# Reading a minibinder's interface with an MmcB-related protein

The target was the DNA repair protein MmcB-related protein from Alphaproteobacteria: MLPLELPFSPKHDNLAKRPARQSHKAAILTRGVMRLFKDLGWGCLTEFPLPNSRRVDIITLSTEGIFSIIEVKSSVKDFKSDSKWQFYLPYCDRFYFAVSEDFPLEILPRNHGIIIADKFSASIEKETSERSIQGTRRRQQLKRFALIASERLQNITDPHA

The starting design was a 90-residue minibinder: MSESEERAEELLKELWRKGRQFARLVYSGDPNLAEKGRKLLEEAKEILEELRKLYEKNPDNKPAAEAAEFYFKKFFENFKKKVEEAKKAQ

Modelled complex:
């Protein structure tokens, strides 16, 4: 039996299980990364839901149709306490960790990208190998990106009471 | 990875770092934005030229050269516009 619930159904959130608030440092890094990709003219969304019931910190869509997922790690403890990012890999062509300049880069996995960010912008410190999203998944990801962007824009321009 | 590919990756990384320096100038409101930004733009152009030469000698550098060209056109040219806008607001 296929699930009938749409991935964008806001009425199905469990309000009793609110996620932990993003740290101030994580918010600063996120802002820097978002500024970089906005200035490149790429699509950028934060807290992007995947079909596997997970949310990624940042997803970008390049003008060439390349999806990147960027996982923000504000501290070494943050990195070591969370390995959920491995489940994001099938949903992107490129994967990066975004960290501050003072983060010890040697603890990060060698086969993924690294972005250094601050409150002003970000830079790619280490490029990553491009991985191809499966064709069907790519089409679904494009639709999901567009529908979520459209819904968020509508909520800003005509907020529901 | 070959020595040529390592050099190309380092040049691309340097170009990204200069872009971040440029963004810092713009968003912090540095009073020498026009002078410092022009210097960063000239340095970025030199990096692009070196990457083109590396690609001409070794086609395996094509992805780094293309990424750098795209980044330069979208990032530095866009920031040049922000510098001009900031000068007009004075």
């Amino acid at each position: 039996m296929l699930p009938l619930e749409l991935p964008f159904s806001p009425k199905h959130d469990n309000l009793a299980k609110r996620p932990a608030r993003q740290s101030h440092k994580a918010a600063i890094l996120t802002r820097g990364v978002m500024r970089l990709f906005k200035d490149l003219g790429w699509g950028c969304l934060t807290e992007f839901p995947l079909p596997n019931s997970r949310r990624v910190d940042i997803i970008t869509l390049s003008t060439e149709g390349i999806f990147s997922i960027i996982e923000v790690k504000s501290s070494v403890k943050d990195f070591k306490s969370d390995s959920k990012w491995q489940f994001y890999l099938p949903y992107c062509d490129r994967f990066y960790f975004a960290v501050s300049e003072d983060f010890p880069l040697e603890i990060l996995p060698r086969n993924h990208g690294i972005i250094i960010a601050d409150k002003f912008s970000a830079s790619i410190e280490k490029e990553t190998s491009e991985r191809s999203i499966q064709g069907t998944r790519r089409r679904q990801q494009l639709k999901r990106f567009a529908l979520i962007a459209s819904e968020r824009l509508q909520n800003i321009t005509d907020p529901h009471a | 990875m070959s020595e040529s590919e390592e050099r190309a990756e380092e040049l691309l990384k340097e170009l990204w770092r200069k872009g971040r320096q440029f963004a810092r100038l713009v968003y912090s409101g540095d009073p020498n934005l026009a002078e410092k930004g022009r210097k960063l733009l000239e340095e970025a152009k030199e990096i692009l030229e070196e990457l083109r030469k590396l690609y001409e000698k070794n086609p395996d550098n094509k992805p780094a050269a293309e990424a750098a060209e795209f980044y330069f056109k979208k990032f530095f040219e866009n920031f040049k516009k922000k510098v001009e806008e900031a000068k007009k607001a004075q």

Every structure and binding effect here was computed, not measured.

The site joined a target helix, carrying greasy L36 and L40, to a strand and loops rich in acids, including E101, D118, E125 and E127. The binder faced it with helices 1 and 3. Below, residues belong to the binder unless assigned to the target, and each variant is compared with its parent, the best design up to that point.

## 1. L12→R/S28→E/A67→R

What L12→R/S28→E/A67→R produced was tighter predicted binding. On helix 1, R12 hydrogen-bonded to the backbone of target I124 and E125, where leucine had only grazed target E127. E28 lay against target F120, as serine had. On helix 3, previously unengaged position 67 formed salt bridges with target E127 and E130, despite the target's positive R94 nearby.

Added positive charge plausibly suited this acidic patch, though no mutation was isolated and R24 lost its bridge to target D118. This variant became the parent.

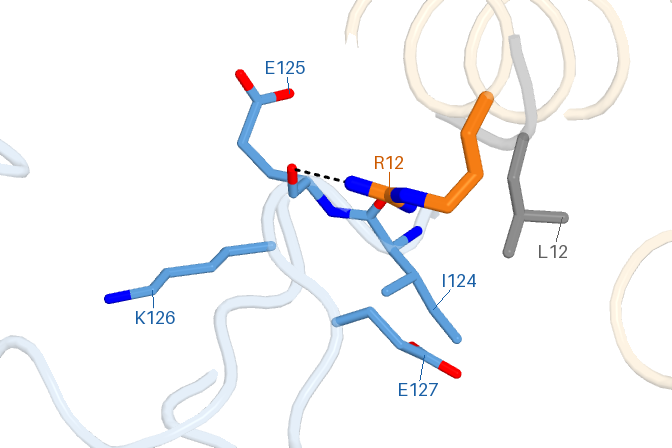
L12→R beside target I124, E125 and E127, with the old side chain gray, the new one orange and target residues blue. In every panel, a dashed line is a polar contact in that particular model; the text follows the consensus of the predictions, so the two can differ.

## 2. W16→F/Y27→W/Y71→R

Predicted binding after W16→F/Y27→W/Y71→R was far worse than the parent's. W16 had rested on target L36, S123 and I124, Y27 on target R35 and F120, and Y71 on target L40. No reliable complex emerged, perhaps because the mutations reshaped aromatic packing and put a charge beside a leucine.

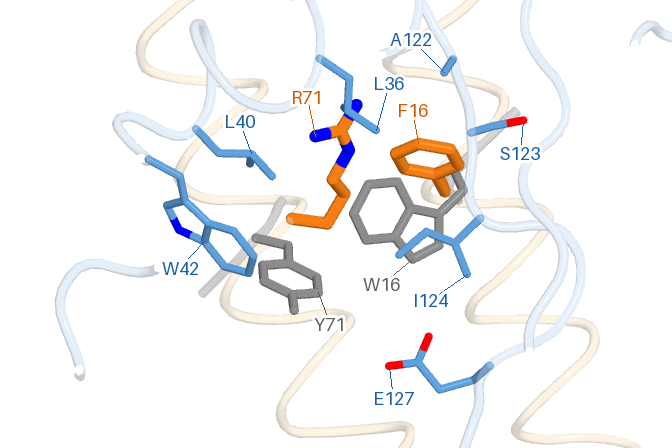
W16→F/Y71→R overlaid on the parent's pose, near target L36, L40 and I124.

## 3. K57→E

Under K57→E, modelled binding was essentially unaffected. Neither side chain at this helix 2 position held a target contact, which probably explains why reversing the charge mattered so little. The parent was kept.

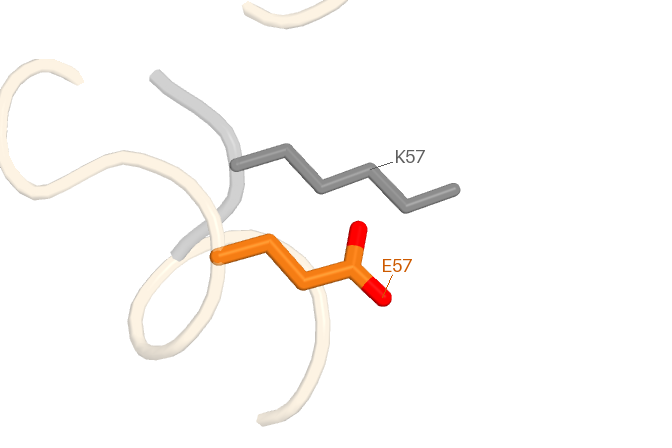
K57→E, with no target residue close enough to draw.

## 4. F79→Y

F79→Y produced about the same predicted binding. This helix 3 ring had touched target D39 in the starting design, but had no lasting contact in the parent. Adding a hydroxyl created none, and the mutation was set aside.

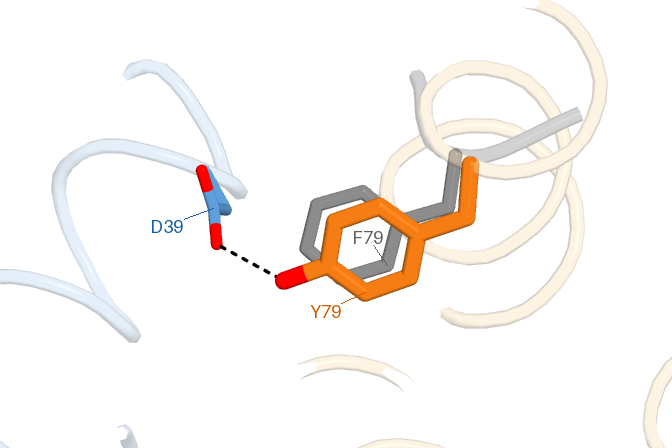
F79→Y with target D39.

## 5. R20→Q/K74→Q/F79→Y

After R20→Q/K74→Q/F79→Y, computed binding fell far below the parent's. R20, on helix 1, had formed salt bridges with target E101 and D118 and a hydrogen bond with target S123, while K74 had leaned on target L40. The variant could not be placed with confidence. Since F79→Y alone was neutral, suspicion fell on the glutamines or the combination.

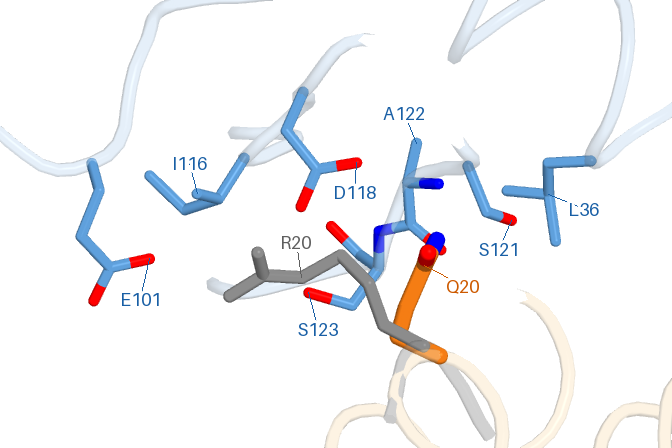
R20→Q overlaid on the parent's pose, near target E101, D118 and S123.

## 6. R20→V

Under R20→V alone, predicted binding was far worse. No dependable pose remained to inspect, but short, nonpolar valine presumably could replace neither arginine's reach nor its polar bonds to target E101, D118 and S123.

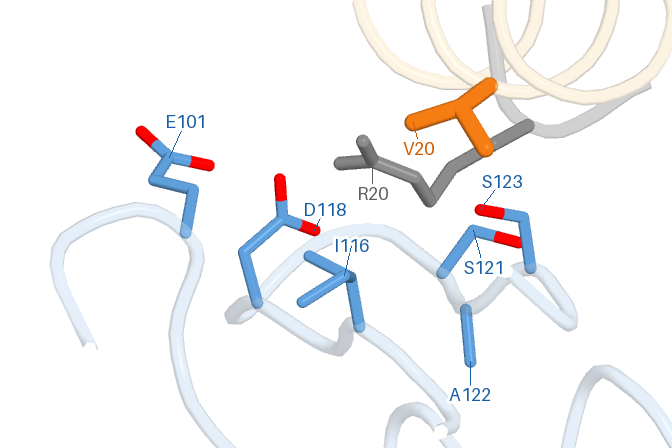
R20→V with target E101, D118 and S123.

## 7. W16→Q

W16→Q left expected binding roughly unaltered. Glutamine kept tryptophan's contact with target I124 but gave up target L36 and S123, while F70 settled against target W42. The large ring on helix 1 thus seemed dispensable, although the parent retained it.

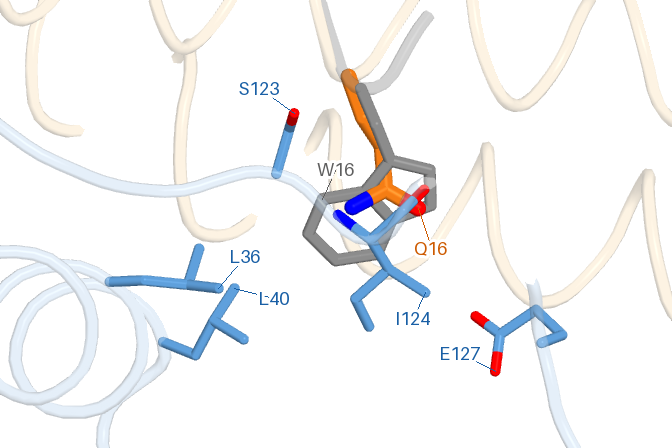
W16→Q with target L36, S123 and I124.

## 8. R17→Y/R20→K/Y71→F

Modelled binding after R17→Y/R20→K/Y71→F was much poorer than the parent's, with no convincing pose. Tyrosine could not reproduce R17's salt bridge to target E125, and lysine, though positive, lacks the branched tip with which R20 could engage several partners. Either may have hurt, as might removing Y71's hydroxyl near target L40.

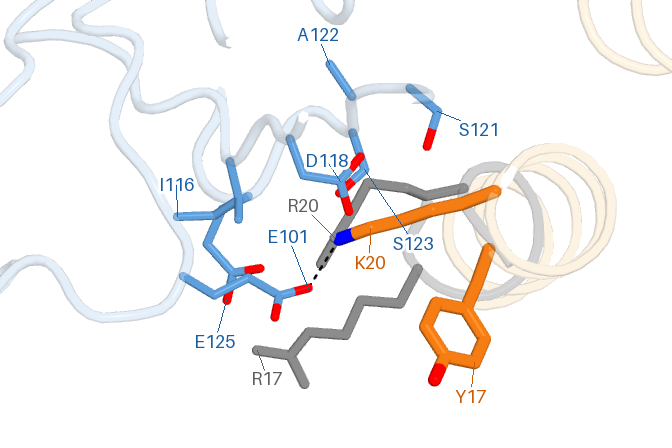
R17→Y/R20→K with target E101, D118 and E125.

## 9. W16→Y/R24→Y/Y27→L

Under W16→Y/R24→Y/Y27→L, computed binding was far worse, and the binder's placement was uncertain. R24 and Y27 had both pressed against target F120. Because position 16 had tolerated glutamine, disruption around that target ring seemed the likelier cause, though tyrosine at 16 was not cleared.

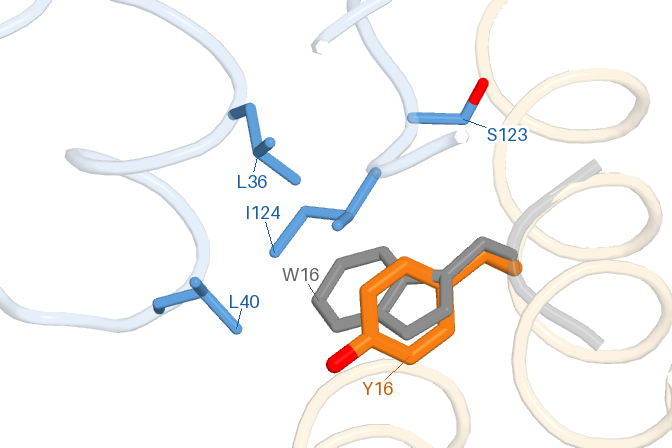
W16→Y overlaid on the parent's pose, near target L36, L40, S123 and I124.

## 10. A8→F/Y27→R/E28→S

What A8→F/Y27→R/E28→S produced was much weaker predicted binding, without a trustworthy complex. A8 had made no stable target contact, and S28 restored the starting residue beside target F120. Y27→R was a plausible culprit, since it exchanged a ring lying against target R35 for a like charge.

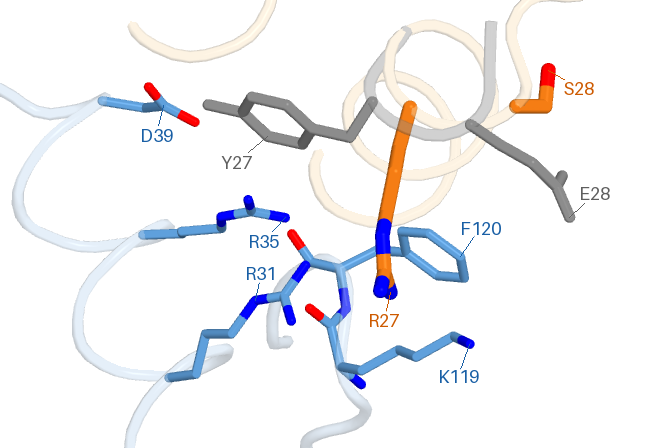
Y27→R/E28→S overlaid on the parent's pose, near target R35, D39 and F120.

## 11. K13→Y/R17→K/R20→M

Expected binding after K13→Y/R17→K/R20→M was far below the parent's. K13 had touched target E125, and R17 had paired with its charge. Methionine offered length at position 20, but no charge for target E101 and D118. Weakened polar pairing was a reasonable inference, with no reliable structure to confirm it.

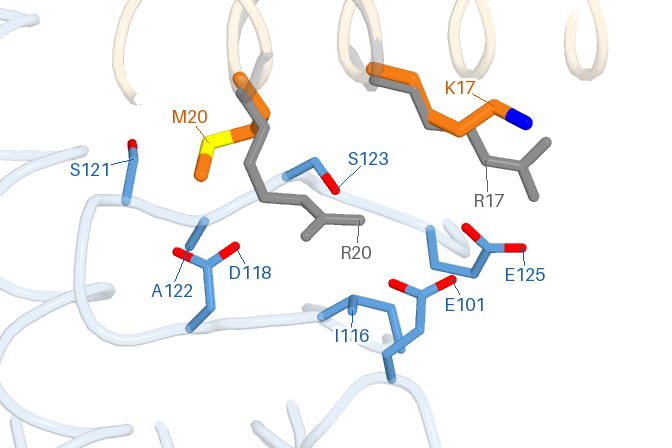
R17→K/R20→M with target E101, D118 and E125.

## 12. E9→K/R12→L/R38→K

Under E9→K/R12→L/R38→K, predicted binding was better. The restored L12 gave up arginine's backbone hydrogen bonds but still met target E127. W16 gained a hydrogen bond to that glutamate and contact with target L40, and R24 regained its bridge to target D118.

Neither K9 nor position 38, on helix 2, held a target contact. E9 had brushed target E125, K126 and E127, so replacing it may have eased repulsion from the acids. All three mutations went forward in the new parent.

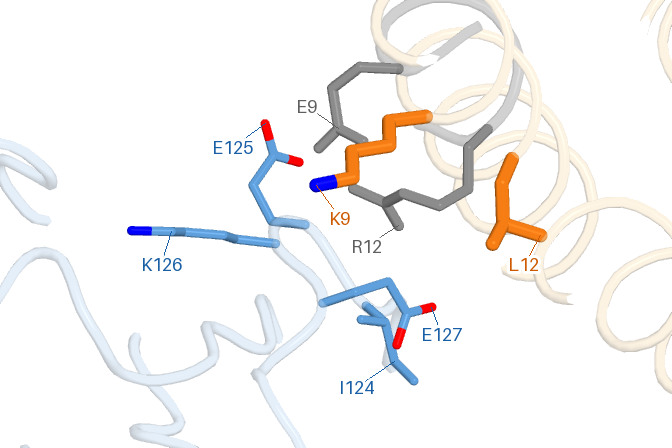
E9→K/R12→L with target E125, K126 and E127.

## 13. Y27→T/F70→D/N78→H

Y27→T/F70→D/N78→H produced far weaker modelled binding and no credible pose. In this parent, Y27 had contacted target R35 and F120 and hydrogen-bonded to target D39, which N78 only skimmed. F70 had rested on target W42. Replacing both rings with small polar groups probably removed useful packing.

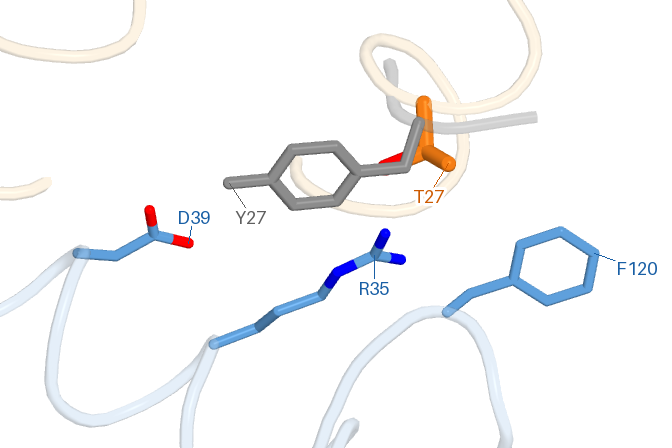
Y27→T with target R35, D39 and F120.

## 14. A23→T/F70→S/F75→W

Computed binding after A23→T/F70→S/F75→W was worse than the parent's. T23 met target S121 more fully than alanine had, but S70 lost target W42 and merely grazed target E64, while W75 lost phenylalanine's hold on target D39 and L40. Some helix 1 contacts also slipped. The losses apparently outweighed the gain.

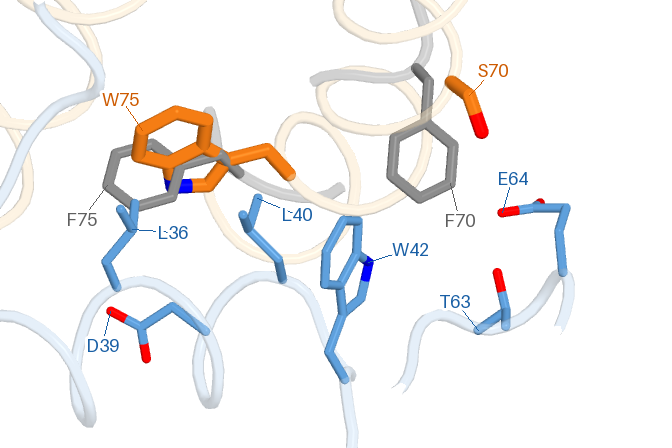
F70→S/F75→W with target D39, L40, W42 and E64.

## 15. R20→Q/Q21→A/F76→E

Under R20→Q/Q21→A/F76→E, predicted binding was about the same, so the parent stayed. Q20 lost arginine's salt bridges but hydrogen-bonded to target D118, S123 and the backbone of target I116. Positions 21 and 76 had no steady contact before or after. Unlike in variant 5, glutamine was tolerated here, suggesting that hydrogen bonds could partly substitute for charge in some backgrounds.

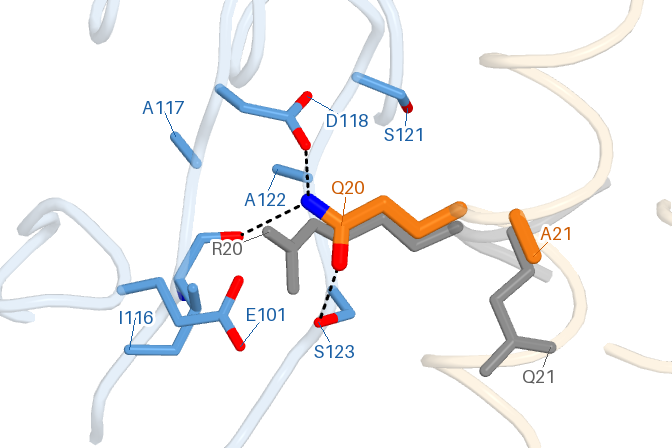
R20→Q/Q21→A with target I116, D118 and S123.

## 16. K13→I/Y27→V/F70→N

What K13→I/Y27→V/F70→N produced was much weaker expected binding, with no well-defined complex. It removed a positive charge beside target E125 and the rings that had met target F120 and W42. As in variant 13, lost aromatic packing was a plausible but unisolated cause.

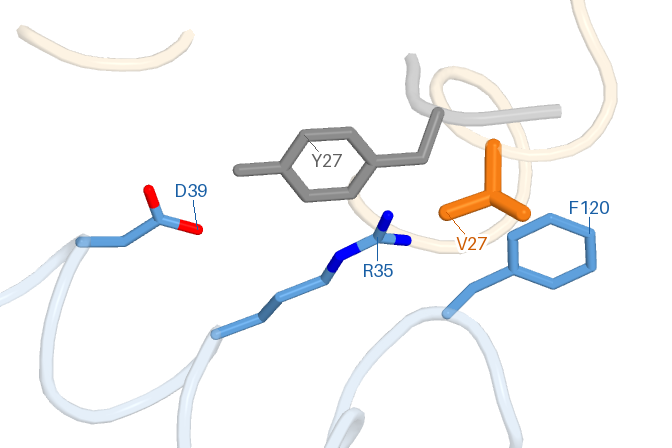
Y27→V overlaid on the parent's pose, near target R35, D39 and F120.

## 17. F76→E

Predicted binding after F76→E alone was better than the parent's, and the mutation was kept. The contacts did not explain why. Neither residue at this helix 3 position engaged the target, and R24, Y27 and E28 lost their respective links to target D118, D39 and F120. In variant 15, this benefit may have masked a cost from the accompanying mutations.

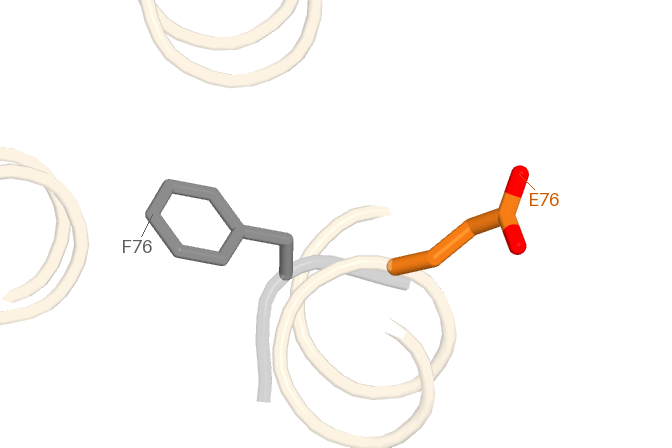
F76→E, with no target residue close enough to draw.

## What this target wants from a binder

Variant 17 was the best overall, with far better predicted binding than the start. It carried E9→K/S28→E/R38→K/A67→R/F76→E.

Its sequence was: MSESEERAKELLKELWRKGRQFARLVYEGDPNLAEKGKKLLEEAKEILEELRKLYEKNPDNKPAAERAEFYFKKFEENFKKKVEEAKKAQ

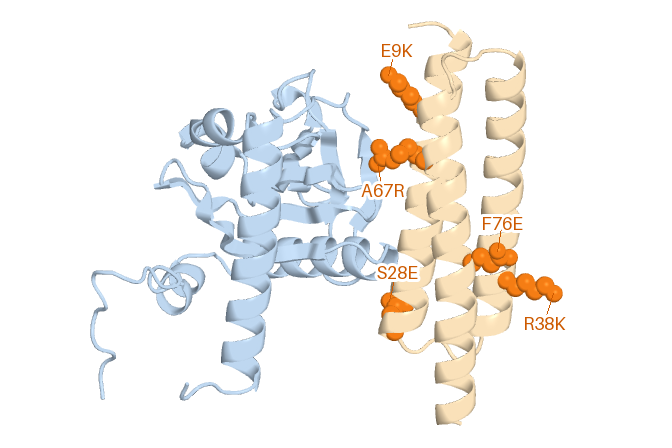
The final complex, with the target pale blue, the binder pale orange and side chains that differ from the start as orange spheres.

The predictions favored long, positive side chains facing the target's acids: K13 and R17 at target E125, R67 at target E127, and R20 between target E101 and D118. The evidence was most direct at position 20, where valine alone was very costly and glutamine was tolerated in only one combination.

They also favored aromatic packing, with Y27 against target R35 and F120, and F70 and Y71 on the patch formed by target L40 and W42. R24 and K74 added packing alongside them. Every variant replacing one of those rings fared worse, although each carried other mutations too. W16 spanned the target's helix and strand yet could give way to glutamine, and leucine sufficed at position 12.

The changes to avoid, by these predictions, were nonpolar residues at 20, replacements for Y27 and small polar residues at 70. Positions outside the interface also deserved attention, since glutamate was favored at 76 without any lasting contact with the target.